The target is 2-C-methyl-D-erythritol 2,4-cyclodiphosphate synthase, a bacterial enzyme of isoprenoid precursor synthesis.

Target sequence: MPPDEKSAIVGAADTTSTHPQYPRTGIGYDSHRFAAGGPMLLGGVHVPSDVHLVGHSDSDAIAHALTDAILGACGQGDIGTLFPDTDPANANRDSIEMLKVSVSRAAACGFMVGNADVTVIAEVPKLAPHRNAIVAVLERATGGAVSVKAKTNEGMGWIGRAEGLACIAVVTLFPSRDRTSA

Our starting point is a 66-residue minibinder: SDQDEKENYMAFLQTLYDALGRQRQELLRMRRKAEAAGEPTERIDYAIANVEEMMAIVRALIKANQ

Structure prediction before any mutation:
């Protein structure tokens, strides 16, 4: 249908045209190599570990994957577009602050975070003792419900050889007015 | 190696499929609450359909790489 042909069926002028009508789902992925020495930064929490993640920012794979998921869901690019590795201002940048920027961009588009599901695939470290602290940080940063899970890769591949880890995030964004019937 | 890359890709696909499945279950929970409250479910149904479509694509990729 041509974009200028709103049918006469639509009726009266749309006085609420700035709000999104539908939820959006986004997916994010990030991976990092290990280097010797801990602690490891994950979801804004320093987790005891013999290894840490290597990268340009503070290398928080959870925060990065969730940032990508949020930006993807609201059509605002990805972490590399907003925080290019070639920009010296991004060296060692706080990944939780980058996550907050992604939430602000979603809010500017009229979206809020409904929930997020984060999976860490790693042989080390053990995340279970730190899960609640990580969730608290991510929920504060996003304003939404966050679930964090960990699994090994069953000894398979580079993850299974403990050369690094991967993180997957899935998020649903809702139009801001749909979270509460105020 | 090529084998390592294939193993990681399959692990990625399975992990993504499982995460989408959990998202679908959360959306279904929200739908039941909306129904019980007499609220419209159309936008939740739209979100469920999107996740189901993503799951079907990921399942097809998993099958193609087995």
């Amino acid at each position: 249908m041509p974009p200028d042909e709103k049918s006469a069926i639509v009726g009266a002028a749309d006085t609420t045209s700035t709000h999104p009508q539908y939820p959006r789902t986004g997916i994010g992925y990030d991976s990092h190599r290990f280097a010797a020495g801990g602690p490891m930064l994950l979801g804004g929490v320093h987790v005891p570990s013999d290894v840490h993640l290597v990268g340009h920012s503070d290398s928080d794979a959870i925060a990065h994957a969730l940032t990508d998921a949020i930006l993807g869901a609201c059509g605002q690019g990805d972490i590399g577009t907003l925080f290019p590795d070639t920009d010296p201002a991004n060296a060692n940048r706080d990944s939780i602050e980058m996550l907050k920027v992604s939430v602000s961009r979603a809010a500017a588009c009229g979206f809020m975070v409904g929930n997020a599901d984060v999976t860490v695939i790693a042989e080390v470290p053990k995340l279970a003792p730190h899960r609640n602290a990580i969730v608290a940080v991510l929920e504060r940063a996003t304003g939404g419900a966050v679930s964090v899970k960990a699994k090994t890769n069953e000894g398979m591949g580079w993850i299974g050889r403990a050369e690094g880890l991967a993180c997957i995030a899935v998020v649903t964004l809702f139009p801001s007015r749909d979270r509460t019937s105020a | 190696s090529d084998q390592d890359e294939k193993e990681n890709y399959m692990a990625f696909l399975q992990t993504l499929y499982d995460a989408l499945g959990r998202q679908r279950q959360e959306l279904l929970r929200m739908r039941r609450k909306a129904e019980a409250a007499g609220e419209p479910t159309e936008r939740i149904d739209y979100a469920i359909a999107n996740v189901e479509e993503m799951m079907a694509i990921v399942r097809a990729l998993i099958k193609a790489n087995q």

The site is mostly a face of β-strands, where the target's hydrophobic I27, I168, V170 and F174 lie alongside its polar N115, D117 and T119. Flanking them are a target loop around P23 and a loop and helix spanning M156 to R161. The binder meets this surface with two helices.

Each step mutates the running best, the top-ranked binder so far. All structures and binding effects here are computed, not measured.

Q: D4, early in the binder's first helix, forms a salt bridge with target R161. Is the D4L variant predicted to bind more tightly than the starting design?

A: No; predicted binding is weaker, and the variant cannot be placed reliably on the target. Leucine cannot pair with arginine's charge, which probably accounts for the loss. D4 stays.

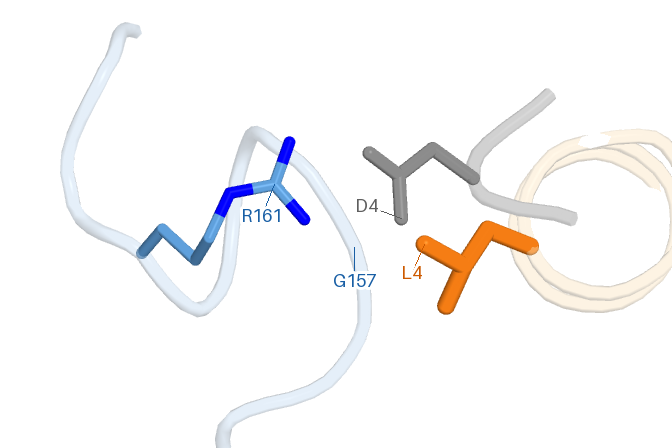
D4L laid onto the earlier pose near target G157 and R161, with the old side chain gray, the new one orange and target residues blue. Throughout, dashed lines are the polar contacts of just the one model drawn; the description keeps to bonds found in a majority of the models.

Q: Further along that helix, M30 rests against target F174. Does the M30K variant lose affinity?

A: No, it gains a great deal of predicted affinity and becomes the running best. The lysine lies against target N115 instead, and the binder's Q23 and E26 also gain packing there. A long side chain with a polar tip may suit this edge of the site better than methionine.

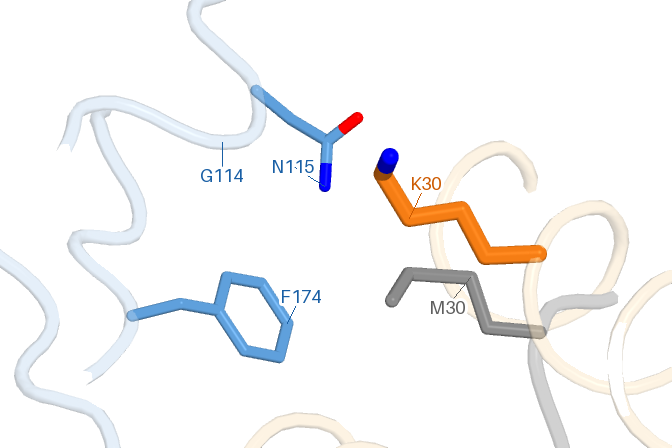
M30K with target G114, N115 and F174.

Q: The binder's R22 forms a salt bridge with target D117, hydrogen-bonds to T119 and lies against the like-charged K149. Would R22N hurt how this binder sticks?

A: Yes, it's predicted to hurt badly, and no dependable pose emerges. Asparagine is neutral and much shorter, so it likely gives up both the charge pairing and the reach. R22 stays.

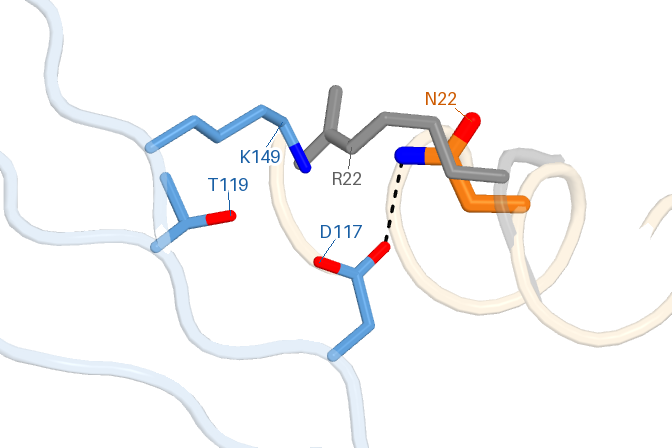
R22N with target D117, T119 and K149.

Q: On the binder's second helix, R43 hydrogen-bonds to the backbone of target Q21 and touches P23 and P175. Binder E53 has no steady partner, and binder M54 touches target T25 and I27. Do R43K, E53R and M54L together reduce affinity?

A: No, predicted affinity increases, and all three carry forward. K43 keeps target P23, L54 keeps target T25, and R53 still has no lasting contact. These contacts don't explain the gain, and no single mutation can take the credit.

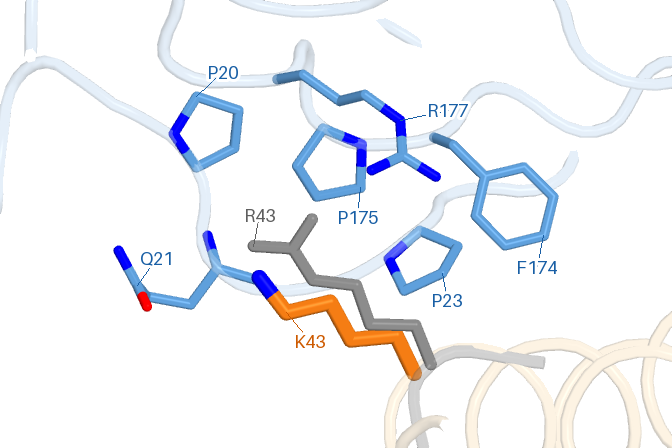
R43K with nearby target residues, including Q21, P23 and P175.

Q: E7, on the binder's first helix, leans on target M156. True or false: with E7D, the binder no longer binds as well as the running best.

A: False; it is predicted to bind about as well. Aspartate keeps the charge and still reaches target M156, so the extra length seems unimportant. The running best keeps E7.

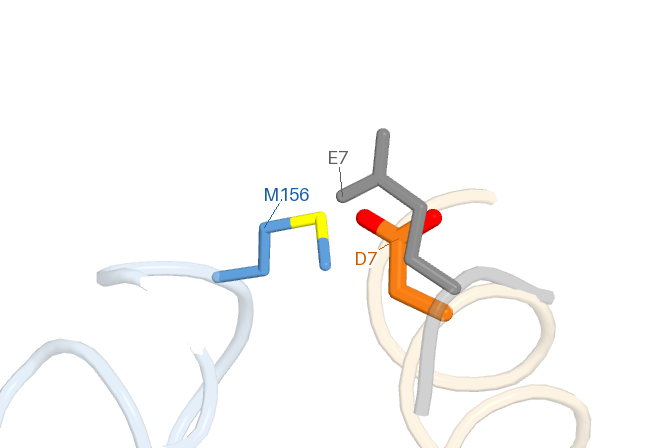
E7D beside target M156.

Q: The binder's K43 touches only target P23. What is the binding consequence of K43L?

A: Enhanced predicted binding, and a new running best. Leucine nestles among target Y22, P23, F174 and P175, whose rings plausibly prefer a hydrophobic neighbor to a charged one. Elsewhere, binder L16 picks up target I168, while binder D4 and N50 gain hydrogen bonds to the backbones of target G157 and P23, respectively.

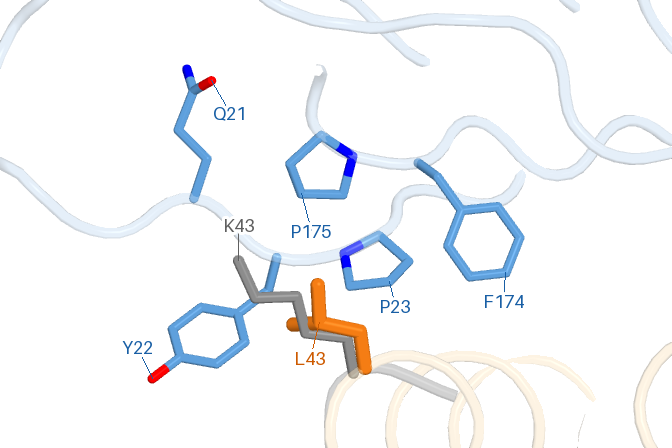
K43L among target Y22, P23, F174 and P175.

Q: On the first helix, L20 sits against target V170, L27 meets target F174, and K30 now only grazes target N115. Does a variant with L20Y, L27S and K30L bind more tightly?

A: No; computed binding is far weaker, with no trustworthy pose, and the set is dropped. Tyrosine may crowd the strands, serine may give up hydrophobic contact, and leucine removes a lysine that helped earlier. This step cannot separate those effects.

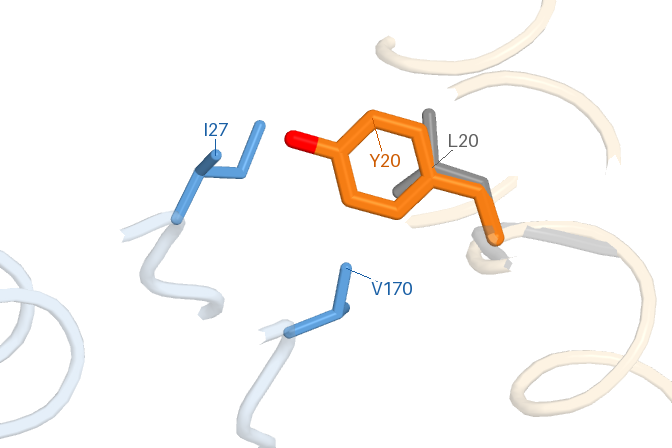
L20Y laid onto the earlier pose, beside target I27 and V170.

Q: Binder E7 still touches target M156 now that the binder carries L43. Does the E7D variant lose affinity in this setting?

A: No, predicted affinity is preserved. Aspartate again holds the contact with target M156, suggesting that either acid serves. The mutation is not carried forward.

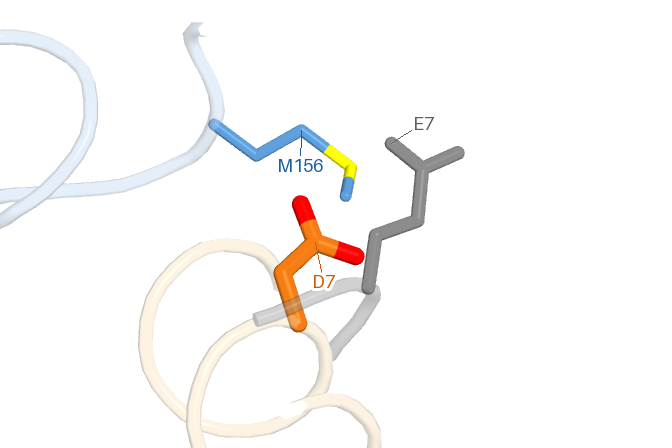
E7D next to target M156.

Q: Binder D4 now hydrogen-bonds to the backbone of target G157 as well as pairing with R161. Would D4E hurt binding?

A: No, the prediction shows no real effect. Glutamate keeps both interactions and adds packing against target G157. Set beside D4L, this suggests that negative charge matters more here than length. D4 remains.

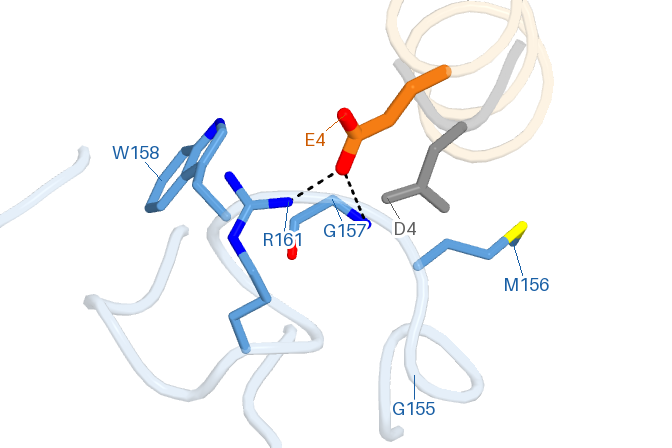
D4E with target G157, W158, R161 and their neighbors.

Q: A19, midway along the binder's first helix, makes only light contact with target D117, T119 and V170. Does A19W reduce affinity?

A: Yes, predicted affinity falls sharply, and the variant has no convincing placement. The helix probably runs too close to the strands to fit tryptophan, so light contact need not mean spare room. A19 stays.

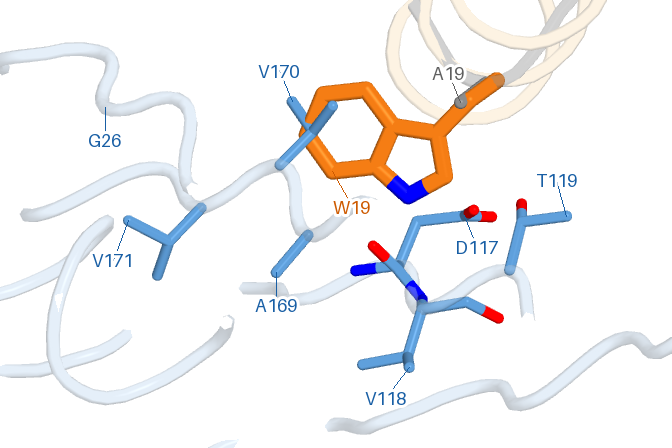
A19W laid onto the earlier pose, among target residues including D117, T119 and V170.

Q: Binder R22 still engages target D117 and T119, next to K149. True or false: with R22I, the binder no longer binds as well as the running best.

A: True, it is predicted to bind far less well, and its pose is uncertain. A hydrophobic replacement fares poorly just as the polar asparagine did, which points to arginine's charge and reach as the useful features. R22 is kept.

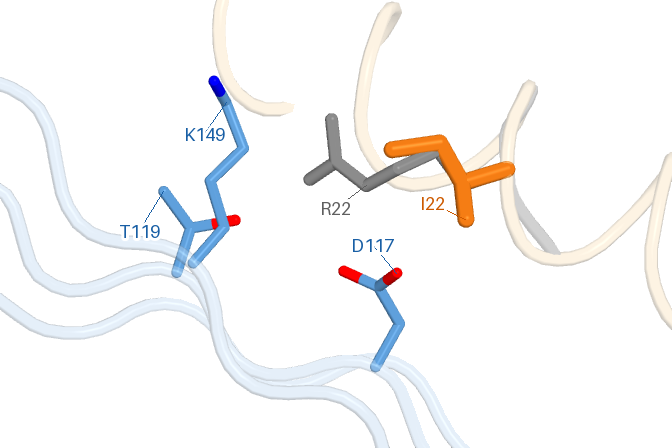
R22I laid onto the earlier pose, with target D117, T119 and K149.

Q: F12, on the binder's first helix, presses against target Y29 and I168. How would you sum up the effect of F12T?

A: Essentially unaltered predicted binding. Threonine only brushes those residues, so the contacts alone would suggest a loss. The ring apparently contributes less than its packing implies, though the running best retains it.

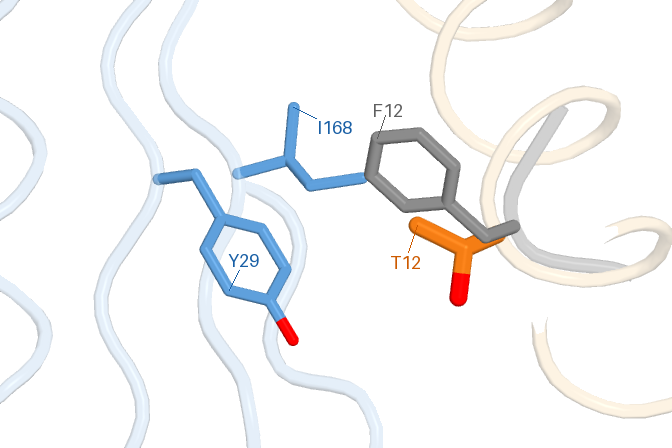
F12T with target Y29 and I168.

Q: Next door, binder A11 just reaches target N153 and M156. Does the A11M variant bind more tightly than the running best?

A: No, modelled binding is essentially unchanged. Methionine finds target I121, but hydrogen bonds disappear between binder D4 and the target G157 backbone, binder N8 and target N153, and binder T15 and target K151. The gain and losses may cancel, and A11 stays.

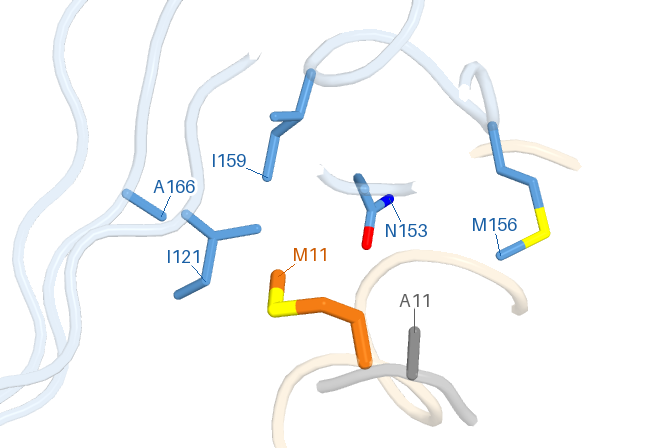
A11M with target residues including I121, N153 and M156.

Q: Binder R22 pairs with target D117, binder Q23 lies against target N115 and V170 and hydrogen-bonds to their backbones, and binder L27 touches target F174. Would R22P, Q23E and L27F together hurt binding?

A: Yes, they're predicted to hurt greatly, leaving no reliable pose, and none is kept. Proline removes the salt bridge and tends to disrupt helices, glutamate lacks glutamine's hydrogen-bond donor, and phenylalanine adds bulk. Losing R22 could be enough by itself, so we learn little about the other two.

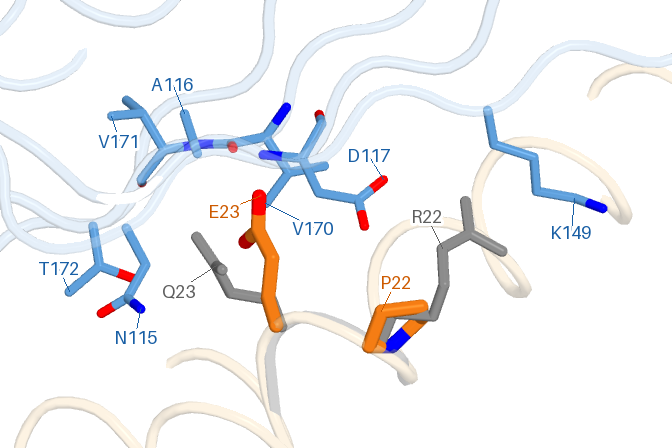
Q23E and R22P laid onto the earlier pose, near target N115, D117, K149 and V170.

Q: On the first helix, L16 rests on target I27 and I168, A19 skims target D117, T119 and V170, and R22 holds its salt bridge to target D117. Would combining L16N, A19H and R22G hurt how the binder sticks?

A: Yes, the expected loss is large, and no clear binding arrangement is found. Asparagine puts a polar group on a hydrophobic patch, histidine may crowd the strands, and glycine removes the arginine side chain while loosening the helix. Any of these could contribute, and the running best stands.

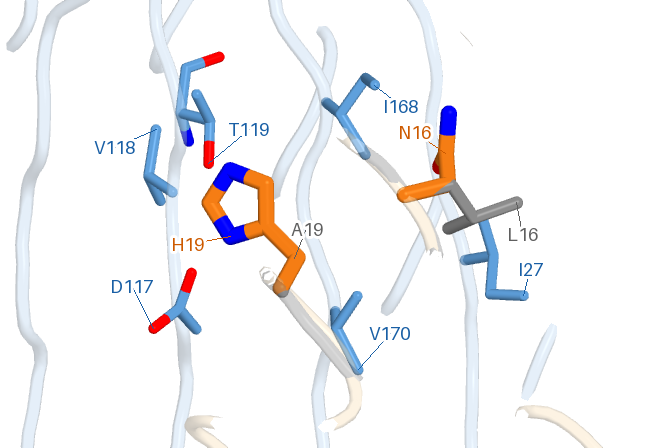
L16N and A19H laid onto the earlier pose, with target I27, D117, T119, I168 and V170.

The best design overall carries M30K, R43L (by way of lysine), E53R and M54L. It is predicted to bind far better than the start, with a confidently modelled interface.

Final sequence: SDQDEKENYMAFLQTLYDALGRQRQELLRKRRKAEAAGEPTELIDYAIANVERLMAIVRALIKANQ

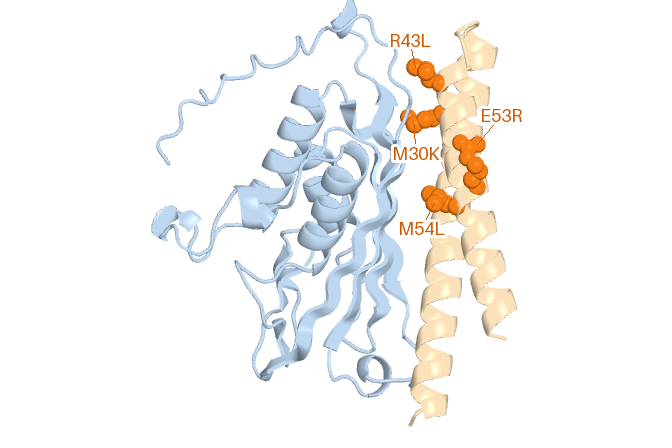
The whole final complex, with the target pale blue, the binder pale orange and side chains that differ from the start as orange spheres.

So what does this target want from a binder? On the first helix, the predictions favor arginine at position 22 to reach target D117 and T119, a small residue at 19, and an acid of either length at 4 for target R161. They also prefer lysine to methionine at 30, near target N115. On the second helix, they favor leucine at 43, among target Y22, P23, F174 and P175. Binder R53 and L54 are supported only as part of a group.

The binder's L16, L20 and L27 cover the hydrophobic strands, and its Q23 bonds to the target backbone. They look worth keeping, although each was changed only alongside other mutations. Binder positions 7, 11 and 12 tolerate the replacements tried. The predictions argue chiefly against replacing R22, putting bulk at position 19 and removing the negative charge at position 4.